A leucine near the start of a helix, with acidic residues on either side, marks the site studied here on TmcE, a protein from Actinomycetes. The binder is an antibody Fv, made of a heavy (VH) and a light (VL) variable domain.

Target sequence: MFETLKEVLVDKLEADPEEITPEATVEDAGLDSLSIVELSIILEKDHAIAITDDELLAAPTIGDMARLMEERNAAL

Starting binder: VH: QVKLVQSGAEVKKPGASVKVSCKASGYNISKLAFAWVRQAPGQGLEWIGEIDVEDGETNYAQKFQGRATMTADTSTSTVYMELSSLRSEDTAVYYCARFSEVLHLFHVWGQGTTVTVSS VL: DIQMTQSPSSLSASVGDRVTITCQASQDIGKYLNWYQQKPGKAPKLLIYYASNLNSGVPSRFSGSGSGTDYTFTISSLQPEDIATYYCQQGDSYPLTFGGGTKVEIK

Co-folded model of the target and the binder:
């Protein structure tokens, strides 16, 4: 899921690929609260993964977001 | 959040052009998109167009096509909107906004630039 | 072009009242419906995006709902600082279009 998440962040949300690491925070990745809202909607619509922006913001790192994606995808 | 500061008020005659600036000080705008929206006195909001700074791609409302030109200067973190062939109906407050290409919404707005077109 | 019919054009209510504003789109806009607040002499401010999501820092008395063509904006308990004009805006199709606005006043 990390590579899927990175692809969305880079291609859809125009993140810098060099800033997207498993250890990066939202702020380290150059993302703001609007970016996280956009991510939540993209994951639901394009990947059938239901995660709210509140849940994504609660994740400390991009790697933790990917772990949450794995958990939600497996629960389907 | 990004803060947008626009250039000062303009008074123009019919047939002139105006160029409004919108500065996102301290931010790298190279991956961002911005939109322009105007509001005539006592009226509602009207979308003019948008620019994707990364590829320079623009999209204008049909009524502004051929009169509006949107550009960006990443070295100064500034976006511009130029409106040519001004008429009295172009008298309005012109807003720039941080634009979401995913949701097609206007997140953070500049303070507005008043453009007055009078003979 | 998608026409946004916003109702009412103005309203007057007492502090503590529930206020409801509606927007009807001329075609299905798939929840790409946003709400803005504009206070006199100020730039608009995004309140609600994608029909029902509250923007950061917006008080919880504001809410939105709807799908398809019919959308509703609600202030659960009107406060004096909510005096403003409210606009809906569709983000489904270009050109992006706004409702005509609803001026909210305290009586």

The structures are computed, and each change in binding is a prediction that has not been measured. Numbering runs sequentially along each chain. Binder residues are marked VH or VL, and unmarked residues belong to the target.

At the outset, CDR-H3 lies across that leucine, Leu34, and nearby Glu38, Ile41 and Ile42, while VL tyrosines reach Val37, Ile41, Lys45 and Asp53. Each mutant is made from the best design so far, called the baseline, and compared with it.

VH Glu54 in CDR-H2 sits near the like-charged Glu14, and VL Ser56 in CDR-L2 has no steady contact. Is VH E54D/VL S56R predicted to be favourable or unfavourable for binding?

Result: Neither; it looks neutral, and the baseline stays. VL Arg56 forms a salt bridge with Asp54, while VH Asp54 still puts negative charge near Glu14. The new bridge may be worth little if water competes for both charges.

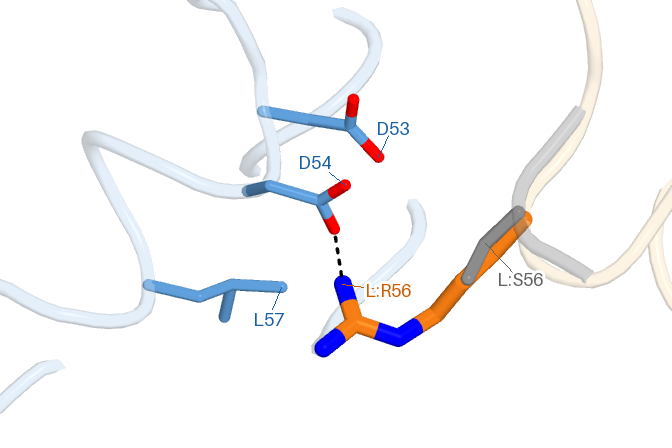
VL S56R near Asp53, Asp54 and Leu57, with the old binder laid onto the new pose; in the close-ups, old side chains are gray, new ones orange and target residues blue. The close-ups each come from a single predicted structure, whose polar contacts are dashed; the text counts only contacts that most of the models share.

VH Ser100 in CDR-H3 packs against Leu34 and hydrogen-bonds to Glu38. VL Tyr32 in CDR-L1 hydrogen-bonds to Lys45. How does VH S100I/VL Y32W affect predicted binding strength?

Result: It decreases sharply, and the mutant is dropped. No reliable pose emerges. Both replacements add bulk and remove a hydroxyl, so either could be responsible.

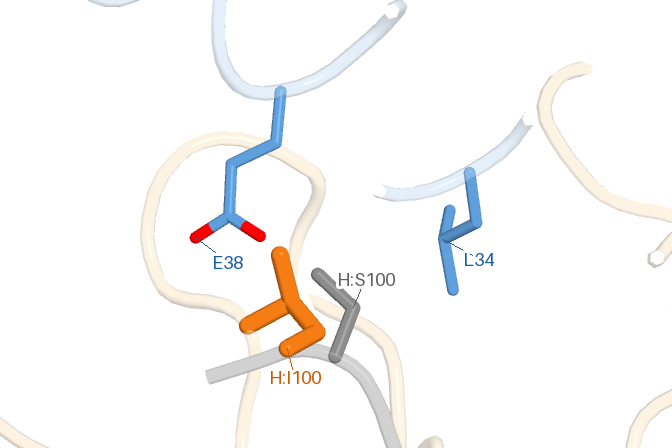
VH S100I beside Leu34 and Glu38.

In CDR-H3, VH Leu103 rests on Glu38 and Ile41, and VH His107 on Leu34. With VH L103V/H107Y, is modelled binding tightened or loosened?

Result: Tightened, by the look of it, and this becomes the baseline. VH Val103 keeps Ile41, while VH Tyr107 covers Ser33, Leu34 and Val37 and hydrogen-bonds to Ser33. VL Lys31 gains a salt bridge with Glu44, and VL Tyr32 trades its hydrogen bond to Lys45 for packing. The larger ring plausibly suits this partly hydrophobic patch, though the two replacements cannot be credited separately.

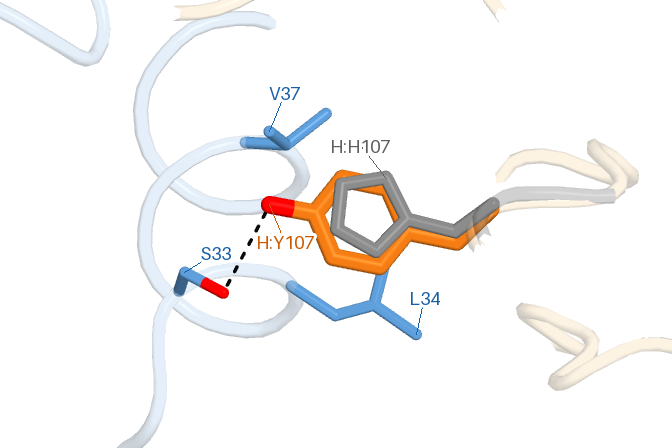
VH H107Y with Ser33, Leu34 and Val37, the old binder laid onto the new pose.

VH Tyr107 now spans Ser33, Leu34 and Val37, while VL Asn55 in CDR-L2 only grazes Val37 and Asp53. Should VH Y107D/VL N55Q favour binding?

Result: It is predicted to be unfavourable and is set aside. The pose shifts, VH Asp107 hardly reaches Leu34, and VL Gln55 has no steady contact. VH Arg98 loses its salt bridge with Asp32 and its packing on Leu34. An acid is probably a poor partner for a leucine surrounded by acids.

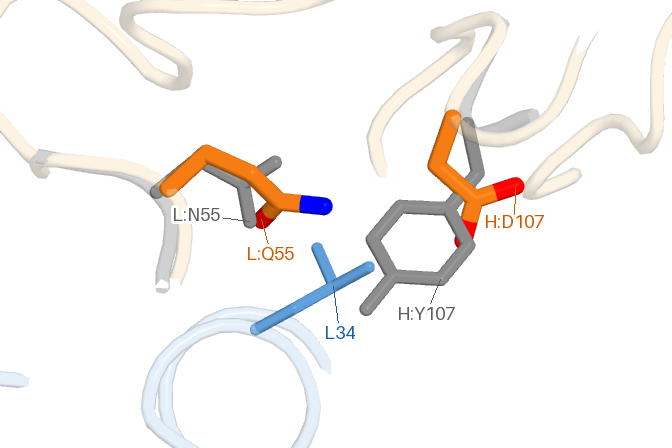
VH Y107D/VL N55Q with Leu34, the old binder laid onto the new pose.

VH Ser100 lies against both Leu34 and Glu38, hydrogen-bonding to the latter. What does VH S100N alone do to computed binding strength?

Result: It decreases, so the serine stays. VH Asn100 still bonds to Glu38, but the packing is gone and the binder adopts a different pose. Being polar is apparently insufficient here; the side chain seems to need to be small too.

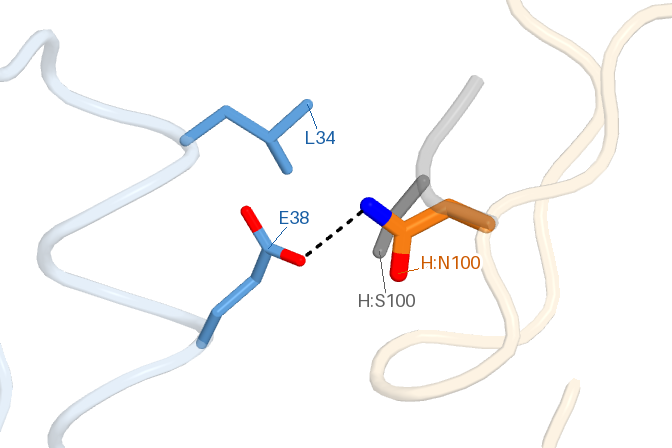
VH S100N beside Leu34 and Glu38.

VH Tyr27 in CDR-H1 has no steady contact, and VH Leu105 in CDR-H3 brushes Leu34, Val37 and Ile41. Does VH Y27R/L105M tighten or loosen predicted binding?

Result: Seemingly neither, and the baseline stands. VH Arg27 forms a salt bridge with Asp32, and VH Met105 brushes Leu34 and Val37. Losses elsewhere, including a hydrogen bond from VL Asn53 to Glu44, may offset the gain.

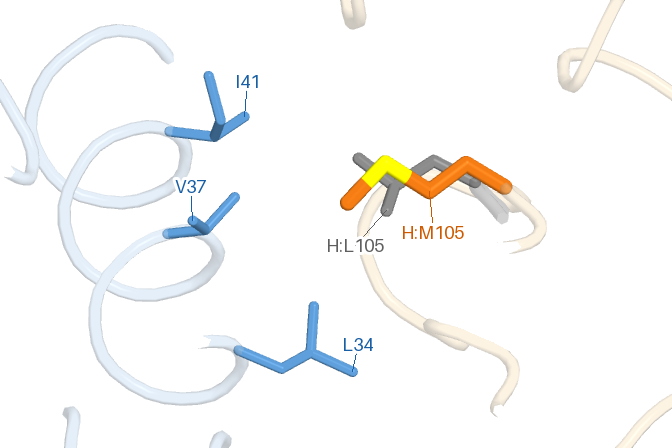
VH L105M near Leu34, Val37 and Ile41.

VL Asn55 sits just within reach of Val37 and Asp53. Is VL N55L expected to be favourable or unfavourable for binding?

Result: Strongly favourable in the model, and it becomes the baseline. VL Leu55 itself still only grazes those two residues, but its neighbours gain. VL Tyr49 now packs on Ser40 and hydrogen-bonds to the Asp53 backbone, and VL Ser56 packs on Asp54. The leucine may work indirectly, by settling CDR-L2 against the target.

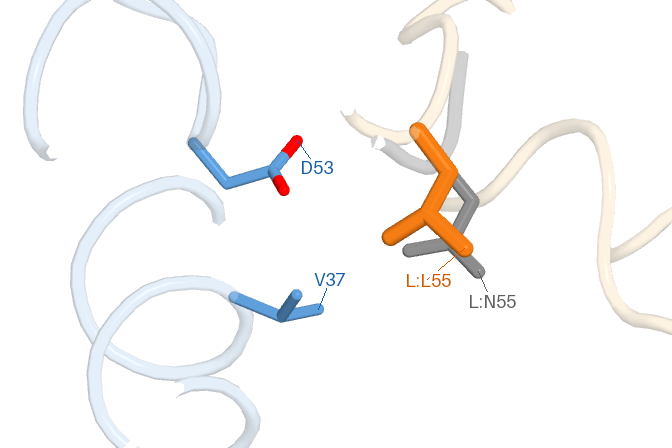
VL N55L near Val37 and Asp53.

VL Tyr49, a framework residue, packs on Val37, Ser40, Ile41 and Asp53. It also hydrogen-bonds to Ser40 and to Asp53, including its backbone. What is the impact of VL Y49W on modelled binding strength?

Result: It decreases steeply, and the tyrosine is kept. VL Trp49 packs on the same residues but makes none of the hydrogen bonds, and VL contacts with Glu44 and Asp54 also disappear. This spot appears to need the hydroxyl as well as a ring of the right size.

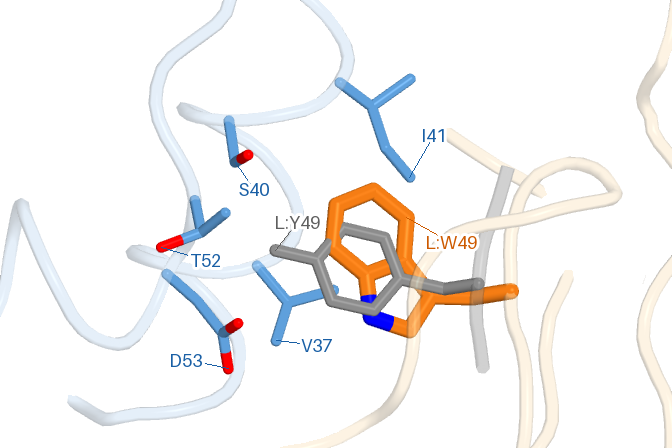
VL Y49W among Val37, Ser40, Ile41, Thr52 and Asp53.

VH Tyr107 bonds to Ser33 and packs on Ser33 and Leu34. VL Asn53 in CDR-L2 hydrogen-bonds to Glu44. With VH Y107I/VL N53T, is binding predicted to be tighter or looser?

Result: Seemingly neither, so nothing is carried forward. VH Ile107 keeps the packing, and VL Thr53 rests on Thr52. Both hydrogen bonds go, which suggests that neither is essential.

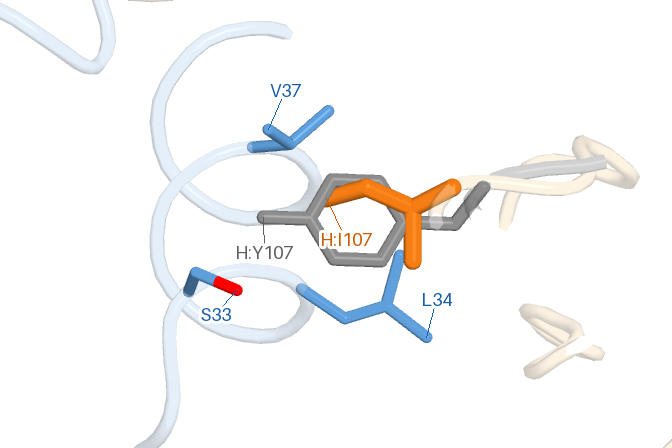
VH Y107I with Ser33, Leu34 and Val37.

VH Tyr107 again starts against Ser33 and Leu34, and VL Leu54 in CDR-L2 skims Thr52 and Asp53. Is VH Y107R/VL L54Q favourable for computed binding?

Result: It looks neutral, and the baseline is unchanged. VH Arg107 packs on Leu34, and VL Gln54 skims Asp53. Arginine's long carbon chain may stand in for the ring, with a charge that is tolerable on this acidic surface.

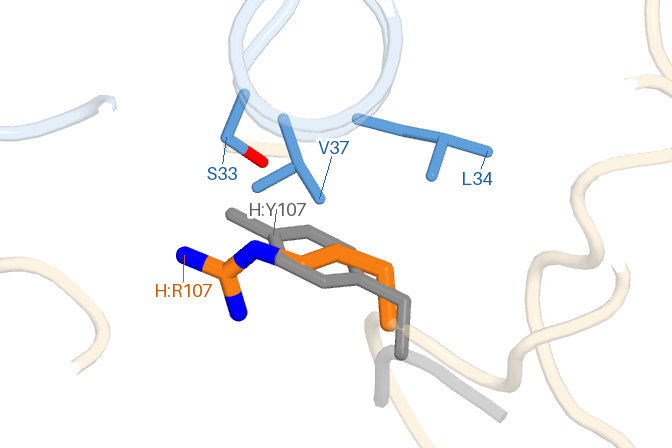
VH Y107R with Ser33, Leu34 and Val37.

VH Tyr27 makes no lasting contact, whereas VH Ser100 engages Leu34 and Glu38. How does predicted binding strength respond to VH Y27N/S100V?

Result: It falls a long way, and the mutant is discarded. The complex cannot be modelled with confidence. Valine, like isoleucine, is branched and cannot hydrogen-bond to Glu38, making it the likelier cause, though VH Asn27 may contribute.

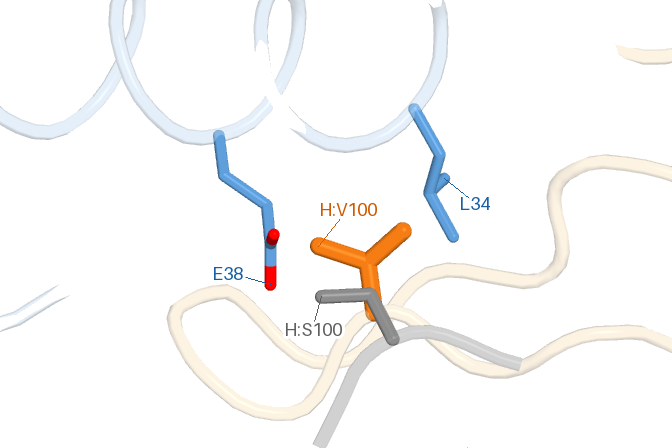
VH S100V beside Leu34 and Glu38.

VH Leu105 lightly touches Leu34, Val37 and Ile41, and VL Tyr32 packs on Lys45. Does VH L105Y/VL Y32V tighten or loosen modelled binding?

Result: Much loosened, by the look of it, and the baseline stays. With no dependable pose, contacts cannot explain the loss. A ring at VH 105 might crowd the helix, and valine at VL 32 might fall short of Lys45.

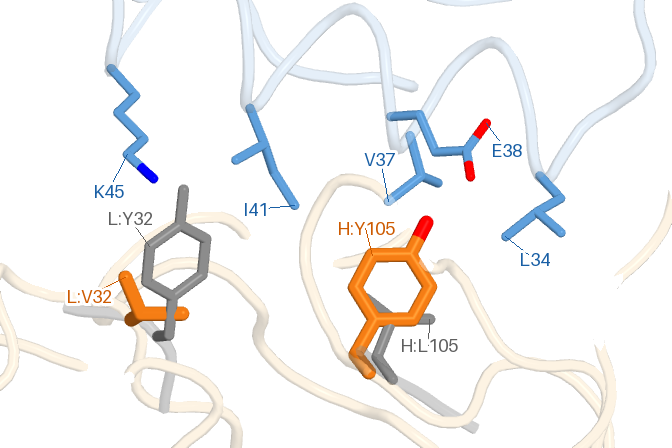
VH L105Y/VL Y32V with Leu34, Val37, Glu38, Ile41 and Lys45.

VH Tyr107 covers Ser33 and Leu34, and VL Leu55 grazes Val37 and Asp53. Is VH Y107E/VL L55N predicted to be favourable or unfavourable?

Result: Very unfavourable, and it is dropped. In a different pose, VH Glu107 packs only on Leu34 and VL Asn55 has no steady contact. Undoing the helpful leucine could explain much of the loss, and the acid may add to it.

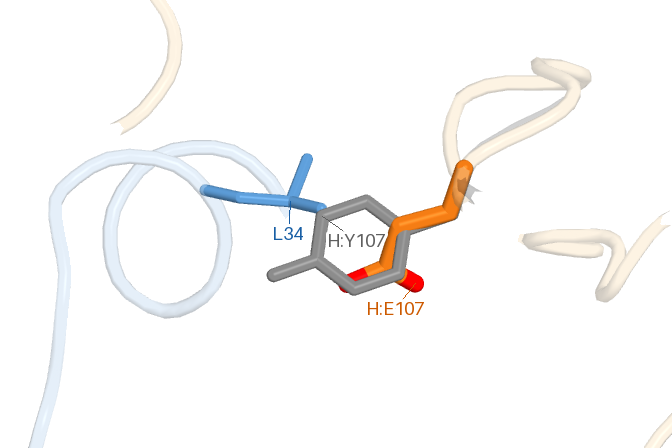
VH Y107E with Leu34, the old binder laid onto the new pose.

VH Ser100 hydrogen-bonds to Glu38, VH Tyr107 to Ser33, and both lie on Leu34. What does VH S100G/Y107D do to expected binding strength?

Result: It decreases greatly, so both residues are retained. VH Gly100 scarcely meets Leu34 or Glu38, and VH Asp107 keeps only Leu34. New hydrogen bonds, from the CDR-H3 backbone to Glu38 and from VH Arg98 to Ser33, do not compensate. Lost packing and added negative charge may both matter.

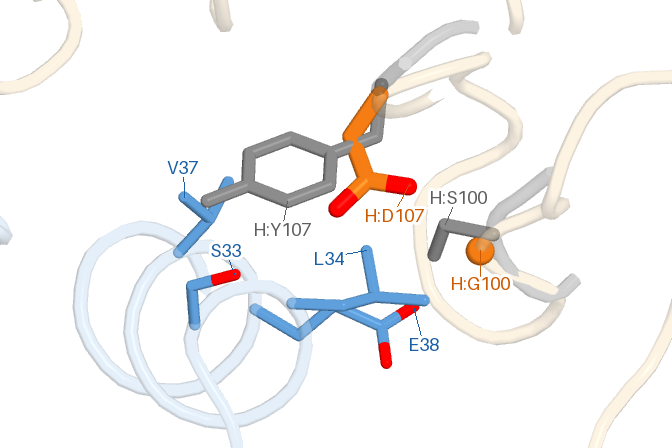
VH S100G/Y107D with Ser33, Leu34, Val37 and Glu38.

VL Tyr32 leans on Lys45, and VL Leu54 is at the fringe of Thr52 and Asp53. With VL Y32E/L54P, is computed binding tightened or loosened?

Result: Tightened, it appears, and this becomes the baseline. VL Glu32 forms a salt bridge with Lys45, VL Pro54 remains at the fringe, and VH Val103 gains packing on Glu38. Here an acid meets a positive partner, which is a plausible reason, although proline may also help by stiffening CDR-L2.

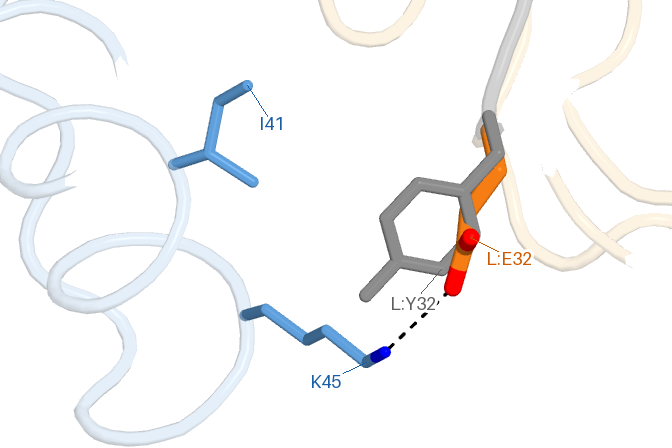
VL Y32E with Ile41 and Lys45.

VH Phe99 in CDR-H3 just brushes Leu34, and VL Tyr50 in CDR-L2 packs on Ile41, Glu44 and Lys45. Is VH F99V/VL Y50W favourable for predicted binding?

Result: Unfavourable, and the baseline holds. Both new residues touch what the old ones did, and VH Val102 even gains Ile42. The contacts do not account for the decline.

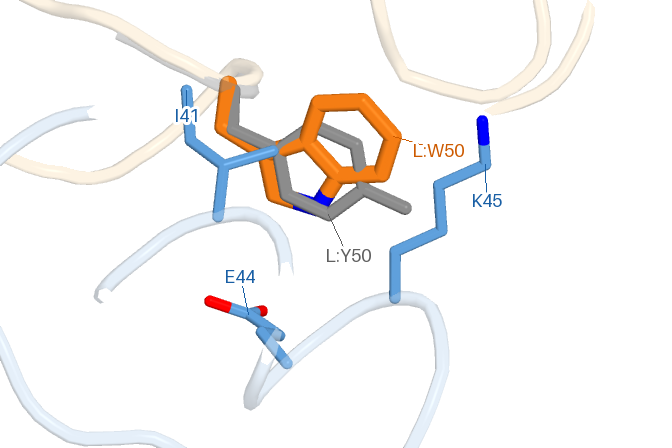
VL Y50W with Ile41, Glu44 and Lys45.

VL Tyr50 lays its ring across Ile41, Glu44 and Lys45. What is the impact of VL Y50Q alone on modelled binding strength?

Result: It decreases sharply, and the tyrosine stays. VL Gln50 reaches only Ile41, and neighbouring VL contacts with Ser40, Glu44 and Asp54 are lost. The ring probably supplies a broad surface that a slim, flexible amide cannot.

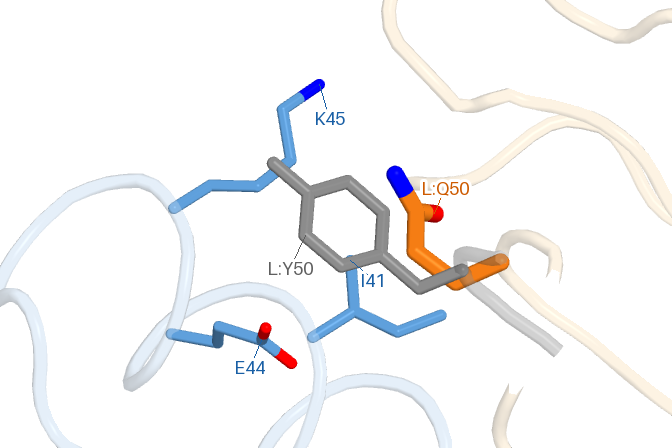
VL Y50Q with Ile41, Glu44 and Lys45.

The best design overall carries VH L103V/H107Y and VL Y32E/L54P/N55L. Its interface is modelled with confidence, and it is predicted to bind far better than the starting design.

Final binder: VH: QVKLVQSGAEVKKPGASVKVSCKASGYNISKLAFAWVRQAPGQGLEWIGEIDVEDGETNYAQKFQGRATMTADTSTSTVYMELSSLRSEDTAVYYCARFSEVVHLFYVWGQGTTVTVSS VL: DIQMTQSPSSLSASVGDRVTITCQASQDIGKELNWYQQKPGKAPKLLIYYASNPLSGVPSRFSGSGSGTDYTFTISSLQPEDIATYYCQQGDSYPLTFGGGTKVEIK

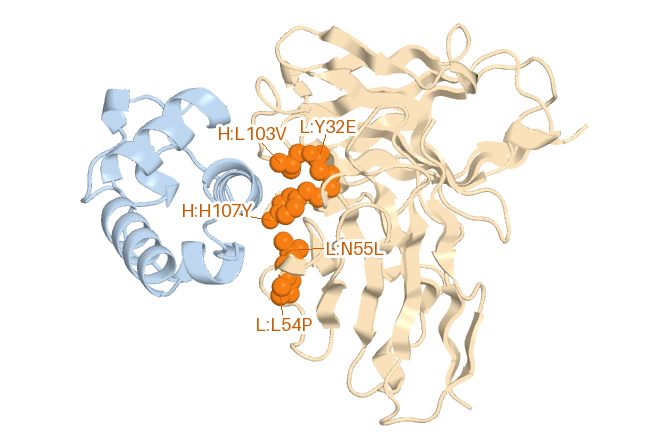
The whole final complex, with the target pale blue, the binder pale orange and the side chains that differ from the start as orange spheres.

The predictions favour a binder that covers the hydrophobic strip of Leu34, Val37 and Ile41 while pairing with the polar residues alongside it. VH 100 prefers serine, which is small enough to pack against Leu34 and can still bond to Glu38. VL 49 prefers tyrosine for its hydrogen bonds to Ser40 and Asp53, and VL 50 prefers tyrosine across Ile41, Glu44 and Lys45. Leucine at VL 55 gives the clearest gain from a single replacement, apparently through its neighbours.

VH 107 suits a sizeable side chain over Leu34, with tyrosine, isoleucine and arginine faring alike in the combinations tried, and valine serves at VH 103 against Glu38 and Ile41. At the ends of the strip, the favoured design pairs VH Arg98 with Asp32 and VL Glu32 with Lys45, though mutants adding arginine at VH 27 or VL 56 bring no net gain.

The predictions argue against replacing VH Ser100, enlarging VL Tyr49 or removing the ring at VL 50. They also discourage acids at VH 107, although these appear only alongside other replacements.